# Mutations at the interface of an antibody Fv and an alkyl sulfatase domain

The starting design was an antibody Fv modelled against a largely helical bacterial target, an alkyl sulfatase dimerisation domain-containing protein.

Target sequence: MATELANLSGGAENLMIRALELIESGDIRMACHLADFAGWAAPEDPQIHANRATIYERRRKSELSLMSKGIFKGAARESQAIADKK

Starting design: VH: EVQLQQSGPGLVKPSQTLSLTCAISGDSITNRTSDWNWIRQSPSRGLEWLGRTLYDGDWINDYAVSVKSRITINPDTSKNQFSLQLNSVTPEDTAVYYCAREKLIYSSGLLSYTLDVWGQGTMVTVSS VL: QAVVTQPASVSGSPGQSITISCTGTSSDVRLMLELSWYQQHPGKAPKLIIYEASKRASGISYRFSGSKSGNTASLTISGLQAEDEANYYCSSTVNTVSFGGGTKVTVL

Predicted starting complex, target first:
Amino acid sequence: MATELANLSGGAENLMIRALELIESGDIRMACHLADFAGWAAPEDPQIHANRATIYERRRKSELSLMSKGIFKGAARESQAIADKK
Amino acid sequence: EVQLQQSGPGLVKPSQTLSLTCAISGDSITNRTSDWNWIRQSPSRGLEWLGRTLYDGDWINDYAVSVKSRITINPDTSKNQFSLQLNSVTPEDTAVYYCAREKLIYSSGLLSYTLDVWGQGTMVTVSS
Amino acid sequence: QAVVTQPASVSGSPGQSITISCTGTSSDVRLMLELSWYQQHPGKAPKLIIYEASKRASGISYRFSGSKSGNTASLTISGLQAEDEANYYCSSTVNTVSFGGGTKVTVL
């Protein structure tokens, strides 16, 4: 499913470009969703996962809840571990 | 282009509050891809990040552990400026203080942050 | 503990190439992916010269180049000139902002 959505949008890179536009316009939650789809579509791409980690670290900064910050830090760490295997 | 202009006193007595201001031209302090940082430099500690403020619907502050109990960074949207306050200073806070923009850039498929614009620096001496 | 480390000094003669290393203390690949280099002349603010390990900032001479391999980034200055004499810092913006200890470049 994630691969099919990435193909319809013109690839994982196009999902990242759109994620940046969403960050710029203030929709960090949707930017994280697009980063998730890009990461699932390219499960071993170290640059896509470095980007997903960056987006989730930004979301962690903006969250008020300790539990939510932990969840987003966990997502960033997961992608960082994939990026590090490269 | 984007410029950062610093102001504030260069001499502060021990136990008082160090207060500096950074004025932004060519960018908005509420730009969601620009994070606004304070950094200091001394011969004994080199370049040391103190903290940042950023806007993402609300203002978010992030401070270095070493100064977290004493530091406040305040944005001022009406003046397009941000300030540094460091309480209870000692001579070990003597340094050149810089403000800097931390920019989120997308280049060749990578999202990354870099400190692309720096203020001119303000020498602050903490002395009796 | 330092997040990145650099040599204290490097020297070269005019016209030579020199290289400054910057090594991460962890295996976090983003340290080198998001690694920046700054040039600082005495009495001046740091100036961005390289970002994302290898990309030149606007207006920076092609004599400056950056690369990375594994957990080490390198700044190379080719055709060394007197004005290149300065301190050079590597920096990472992963999570917080970290700076290396700086490398003084001396032109002999």

The prefixes H: and L: mark the binder's heavy and light chains, each numbered sequentially, and unprefixed residues belong to the target. CDR-H3 lay across the helices bearing Leu20 and Asn51. CDR-H1 met Glu24 to Gly26, CDR-H2 sat beside Lys61 and Ser62, and CDR-L1 reached from Ala50 to Asp84.

All structures and binding effects described here were computed, not measured. Each trial was built on, and compared with, the best design so far, termed the reference.

## Trial 1: H:L104Y and L:L33W

H:Leu104 packed against Leu20 and Ile23, while L:Leu33 only grazed Ala50. According to the prediction, the variant bound far worse than the starting design, which remained the reference. No reliable pose emerged. Either large ring may have crowded the interface.

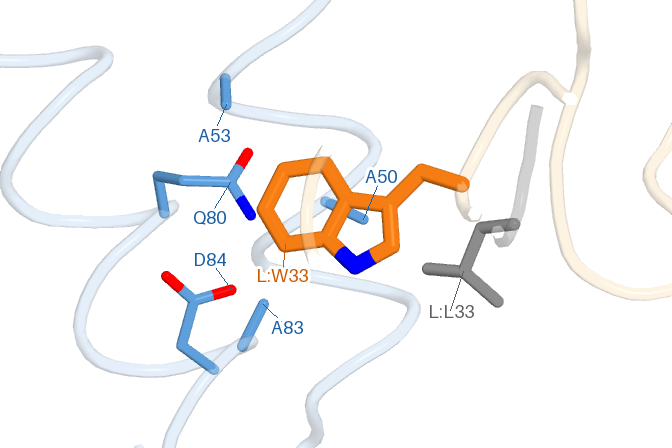
L:L33W laid onto the earlier pose near Ala50, Ala53 and Gln80, with the old side chain gray, the new one orange and target residues blue. The close-ups each come from a single predicted structure, whose polar contacts are dashed; some don't hold up in repeat predictions, and the text doesn't count them.

## Trial 2: L:E34Q

L:Glu34 formed a hydrogen bond with Thr54. Predicted affinity improved, and the variant became the reference. Glutamine preserved that bond, and H:Asp56 gained a salt bridge to Arg58 elsewhere. A neutral amide probably cost less to shield from water than a carboxylate lacking a positive partner.

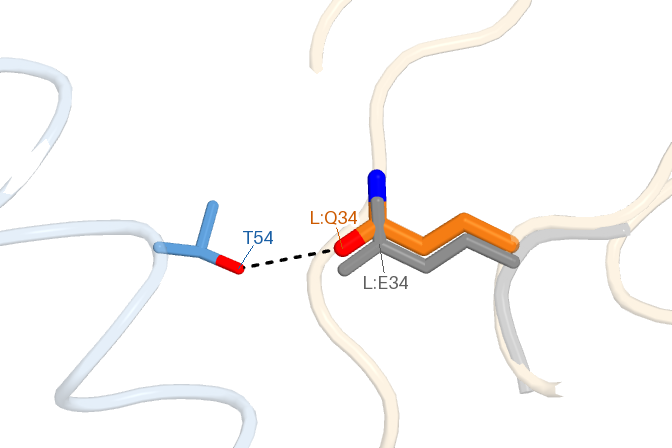
L:E34Q beside Thr54.

## Trial 3: H:Y113Q

H:Tyr113 rested against Thr54. Modelled binding was far weaker than that of the reference, and the mutation was dropped. Glutamine hydrogen-bonded to Arg58, but the packing on Thr54 disappeared, as did the H:Asp56 salt bridge. A flexible polar side chain apparently could not replace the ring's broad surface.

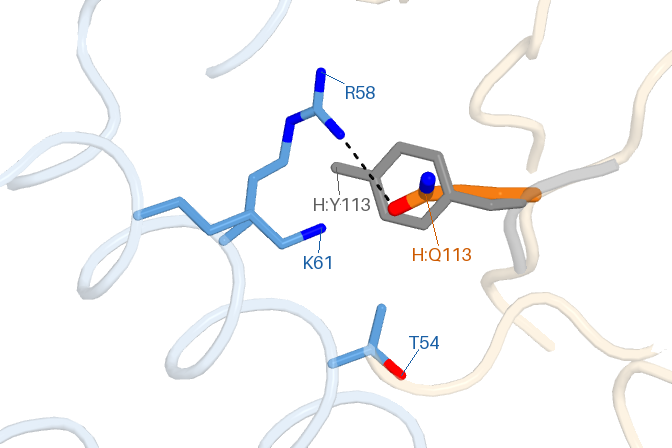
H:Y113Q with Thr54, Arg58 and Lys61.

## Trial 4: L:R30I and L:N95K

L:Arg30 packed on Ala50, Ala53 and Gln80, hydrogen-bonded to Gln80 and formed a salt bridge with Glu57. L:Asn95 lay at the fringe of Glu57 and Lys61. The variant was expected to hold the target about equally tightly, so the reference stood. Isoleucine retained packing on Ala50 and Gln80, and lysine stayed peripheral. The arginine's polar bonds thus seemed dispensable, unless the lysine compensated.

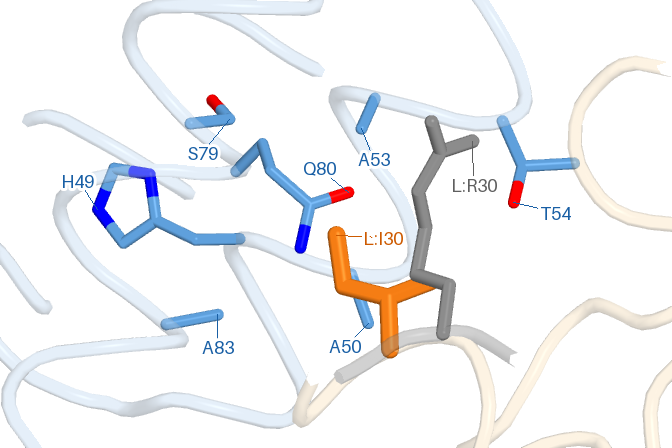
L:R30I among Ala50, Ala53 and Gln80.

## Trial 5: H:L104I, H:Y106S and L:R30W

H:Leu104 contacted Leu20 and Ile23, H:Tyr106 covered Met16 and Ile17, and L:Arg30 spanned Ala50, Ala53, Glu57 and Gln80. Computed binding deteriorated sharply, and nothing was retained. The complex could not be placed with confidence. Altered branching at H:104, lost hydrophobic surface at H:106 or the bulk of tryptophan could each have contributed.

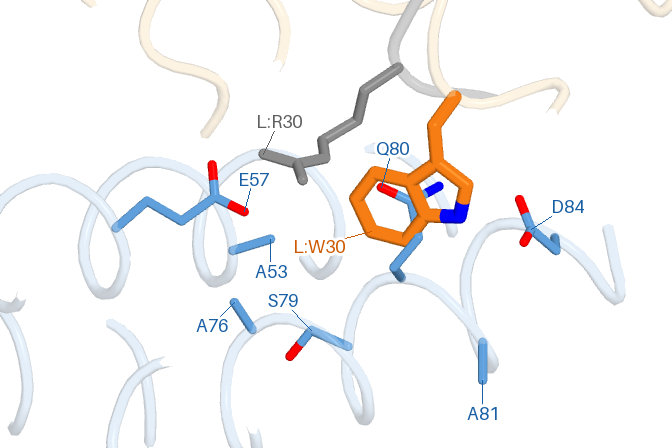
L:R30W laid onto the earlier pose near Ala53, Glu57 and Gln80.

## Trial 6: H:R32K, H:L54F and H:L110I

H:Arg32 lay along Glu24, Ser25 and Gly26, with a backbone hydrogen bond to Arg58. H:Leu54 brushed Arg58, and H:Leu110 packed on Gln47. Together the mutations made a poorer predicted binder and were discarded. Lysine kept only Gly26 and the backbone bond, phenylalanine packed on Arg58, and isoleucine still met Gln47. The reduced packing at H:32, along with loss of the H:Asp56 salt bridge, may have outweighed the ring's contribution.

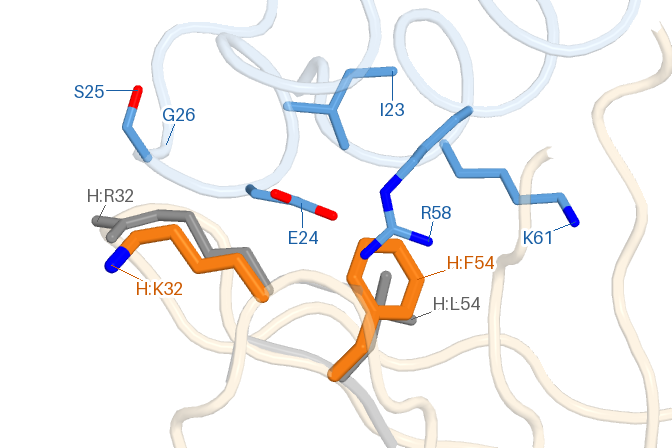
H:R32K and H:L54F near Glu24, Ser25, Gly26 and Arg58.

## Trial 7: H:D56N and H:L104F

H:Asp56 paired with Arg58, and H:Leu104 sat on Leu20 and Ile23. The variant was predicted to bind worse, leaving the reference unchanged. Asparagine gave up the salt bridge, whereas phenylalanine kept both hydrophobic partners and also reached Thr54 and Arg58. The added contact evidently did not suffice, perhaps because of the lost charge pair or a strained fit of the ring.

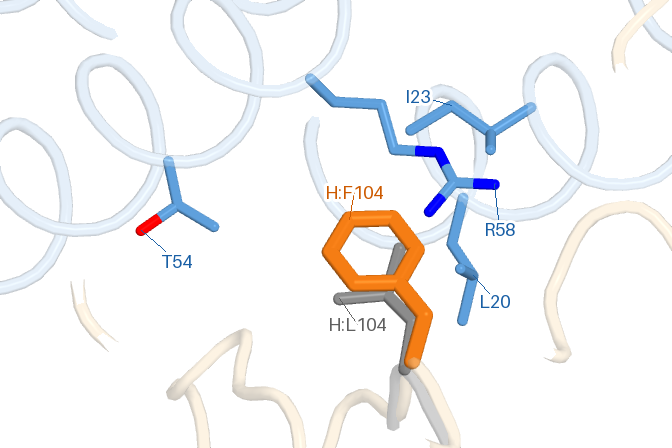
H:L104F among Leu20, Ile23, Thr54 and Arg58.

## Trial 8: H:Y55F and H:Y113T

H:Tyr55 made marginal contact with Arg58, and H:Tyr113 packed on Thr54. Modelled affinity worsened greatly, and the pair was rejected. Neither new residue touched the target consistently. H:Leu111 also left Leu20, and the H:Asp56 salt bridge broke. Given trial 3, removal of the H:113 ring was the likelier cause.

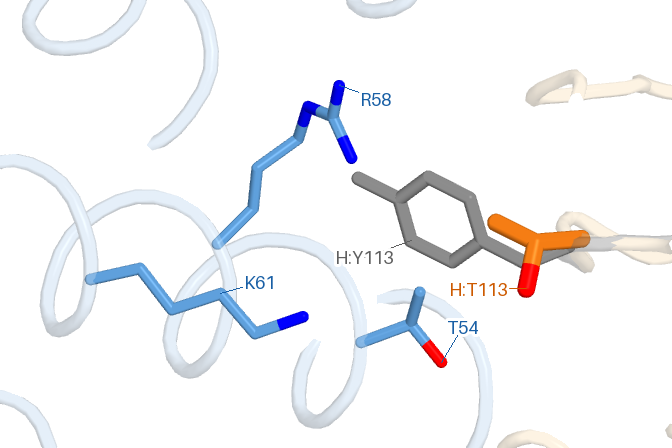
H:Y113T with Thr54, Arg58 and Lys61.

## Trial 9: H:D58R and L:R30Y

H:Asp58 had no persistent target contact, while L:Arg30 engaged Ala50, Ala53, Glu57 and Gln80. Predicted binding was stronger, and this variant became the reference. H:Arg58 packed on Leu64, and L:Tyr30 hydrogen-bonded to Glu57 while packing against it, Ala76, Arg77 and Gln80. H:Glu102 gained a salt bridge to Lys61, although H:Asp35 lost its bridge to the target's Arg58. Wider coverage at both edges plausibly helped, but neither mutation was tested alone.

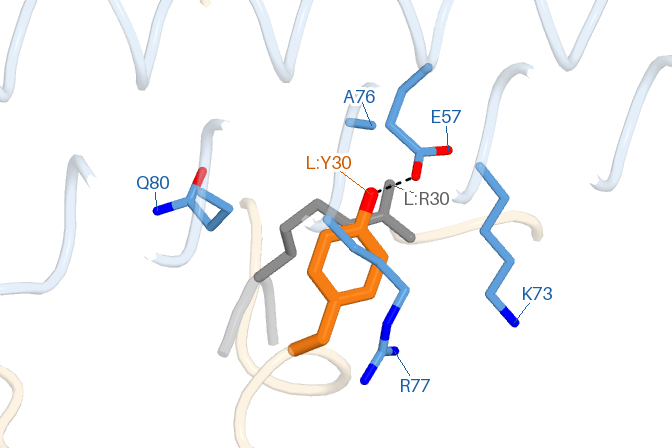
L:R30Y near Glu57, Ala76, Arg77 and Gln80, with the old binder laid onto the new pose.

## Trial 10: H:L104V, H:Y106L and L:D28S

H:Leu104 packed on Leu20 and Ile23, and H:Tyr106 on Glu13, Met16 and Ile17. L:Asp28 now formed a salt bridge with Arg77. The variant was expected to hold the target far more weakly and was set aside. It yielded no dependable pose. Valine may have been too short for the hydrophobic patch, and serine could not sustain a salt bridge, but these effects were not separable.

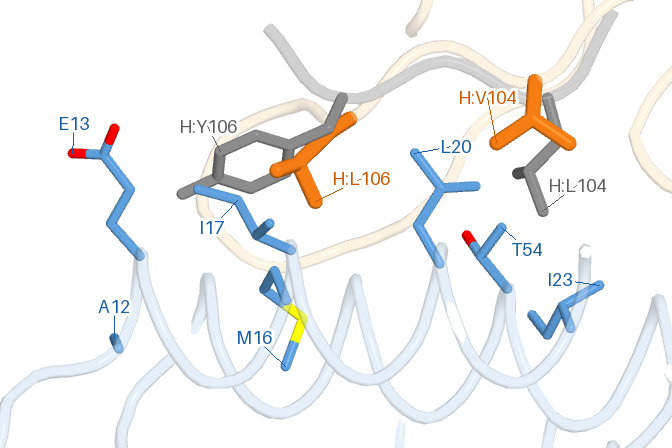
H:Y106L and H:L104V laid onto the earlier pose near Met16, Ile17, Leu20 and Ile23.

## Trial 11: H:R58N and H:Y106F

H:Arg58 touched Leu64, and H:Tyr106 lay over Glu13, Met16 and Ile17. Computed binding persisted essentially unchanged, and the reference was kept. Asparagine made no stable contact, while phenylalanine settled on Ile17 and Leu20. Barring offsetting effects, neither the Leu64 contact nor the tyrosine hydroxyl mattered much, which hinted that L:Tyr30 had driven the gain in trial 9.

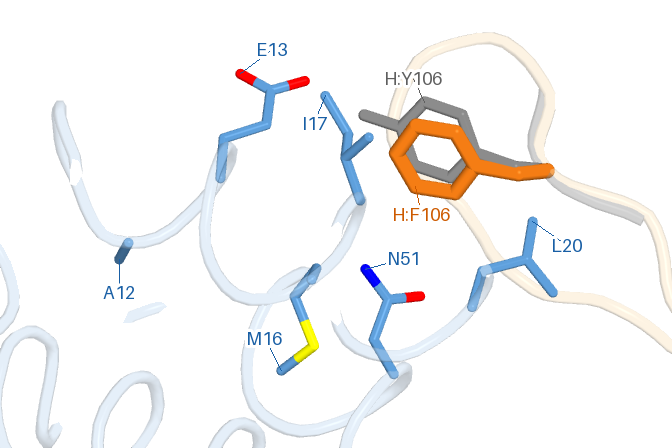
H:Y106F near Met16, Ile17 and Leu20.

## Trial 12: H:I60T, H:L111R and L:Y30W

H:Ile60 contacted Ser62. H:Leu111 packed among Leu20, Asn51, Thr54 and Ile55, with backbone hydrogen bonds to Asn51 and Thr54. L:Tyr30 engaged Glu57, Ala76, Arg77 and Gln80. The combination made a far poorer predicted binder and was abandoned. Its pose was unresolved. Burying a charge at H:111 was probably costly, although tryptophan at L:30 had also accompanied the decline in trial 5.

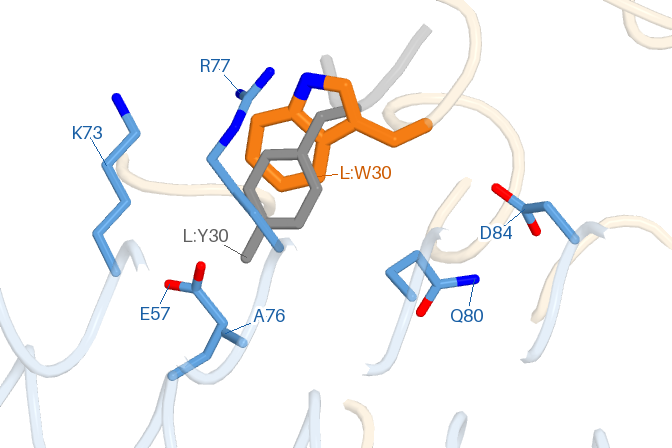
L:Y30W laid onto the earlier pose near Glu57, Arg77 and Gln80.

## Trial 13: L:D28Q

L:Asp28 formed a salt bridge with Arg77. By prediction, the variant bound worse than the reference and was not adopted. Glutamine merely skimmed Asp84. New backbone hydrogen bonds, from H:Ser108 to Gln47 and L:Tyr30 to Asp84, apparently did not make up for the lost charge pair.

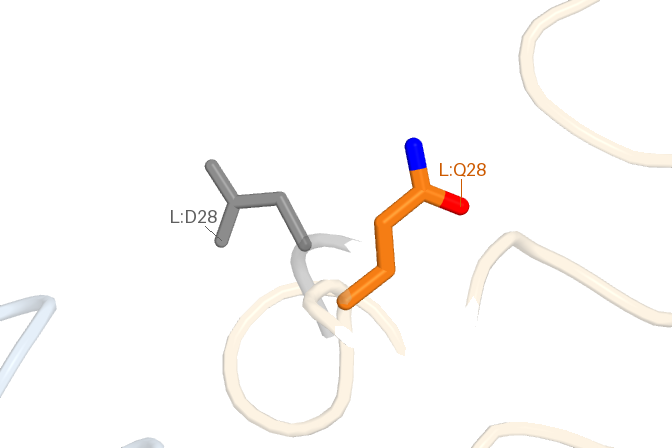
L:D28Q with the old binder laid onto the new pose and no target residue close enough to be drawn.

## Trial 14: H:T33L and H:L111N

H:Thr33 packed on Glu24, and H:Leu111 sat among Leu20, Asn51, Thr54 and Ile55. Modelled affinity fell steeply, so the reference stood. No credible pose was obtained. As in trial 12, a polar side chain had replaced H:Leu111, suggesting that its site required a hydrophobic occupant.

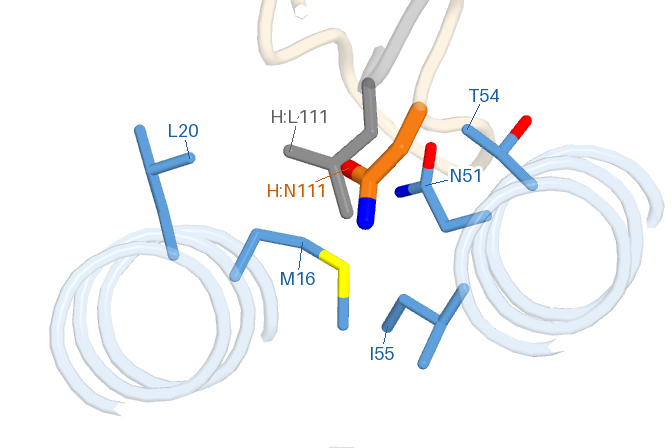
H:L111N laid onto the earlier pose among Leu20, Asn51, Thr54 and Ile55.

## Trial 15: H:T33L, H:R52K and H:Y106L

H:Thr33 touched Glu24, H:Arg52 packed against the like-charged Lys61, and H:Tyr106 covered Glu13, Met16 and Ile17. Predicted binding was stronger, and the variant became the reference. H:Leu33 reached Leu20 and Ile23 as well as Glu24, and H:Leu106 retained Met16 and Ile17. H:Lys52 remained near Lys61 but no longer packed against it.

Fuller coverage of the hydrophobic patch was a plausible explanation, though no mutation was isolated. Because both leucines were tolerated here, the declines in trials 10 and 14 probably arose from the accompanying mutations.

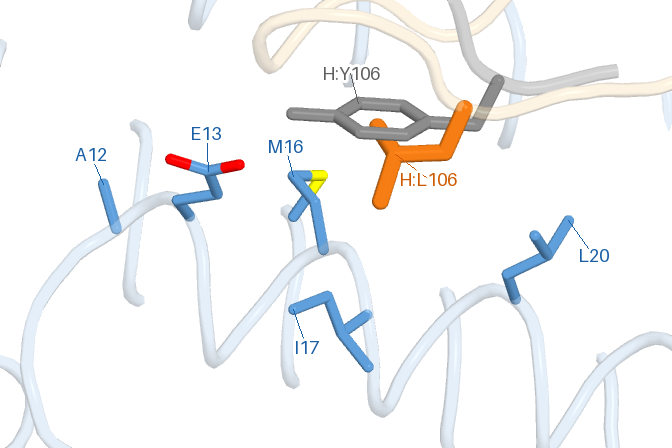
H:Y106L near Met16, Ile17 and Leu20.

## The resulting design

The best design came from trial 15 and carried H:T33L, H:R52K, H:D58R, H:Y106L, L:R30Y and L:E34Q. It had a confidently modelled interface and was predicted to bind far better than the starting design.

Final design: VH: EVQLQQSGPGLVKPSQTLSLTCAISGDSITNRLSDWNWIRQSPSRGLEWLGKTLYDGRWINDYAVSVKSRITINPDTSKNQFSLQLNSVTPEDTAVYYCAREKLILSSGLLSYTLDVWGQGTMVTVSS VL: QAVVTQPASVSGSPGQSITISCTGTSSDVYLMLQLSWYQQHPGKAPKLIIYEASKRASGISYRFSGSKSGNTASLTISGLQAEDEANYYCSSTVNTVSFGGGTKVTVL

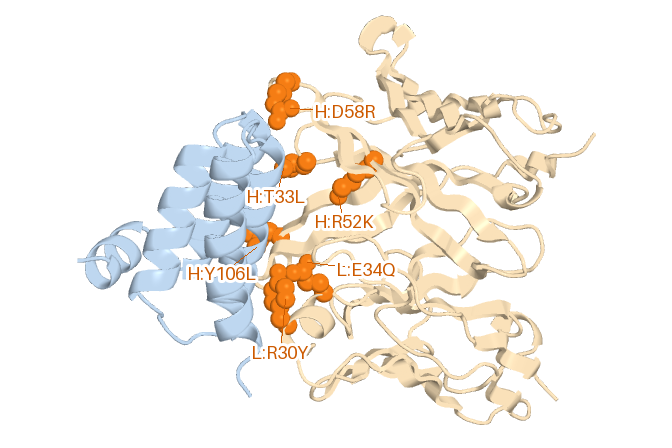
The whole final complex, with the target pale blue, the binder pale orange and side chains differing from the start as orange spheres.

## What the predictions favored

The predictions favored hydrophobic side chains over Met16, Ile17, Leu20, Ile23 and Ile55, supplied by leucines at H:33, H:104, H:106 and H:111. Position H:106 also accepted tyrosine or phenylalanine. Every variant replacing H:Leu104 or H:Leu111 fared worse, though each carried other mutations. The CDR-H3 backbone added hydrogen bonds to Gln47 and Asn51.

At Thr54, single mutations gave the clearest evidence, favoring tyrosine at H:113 for packing and neutral glutamine at L:34 for hydrogen bonding. Around this core, the preferred combination included H:Arg32 along Glu24 to Gly26, H:Asp56 against the target's Arg58, and L:Tyr30 beside Gln80. Aspartate was preferred to glutamine at L:28, although its bridge to Arg77 was absent from the final model.

The predictions argued against polar residues at H:111, loss of the H:113 ring and, less certainly, tryptophan at L:30 or neutralising H:Asp56. Additional contacts were no guarantee of better predicted binding when existing packing or a salt bridge was sacrificed.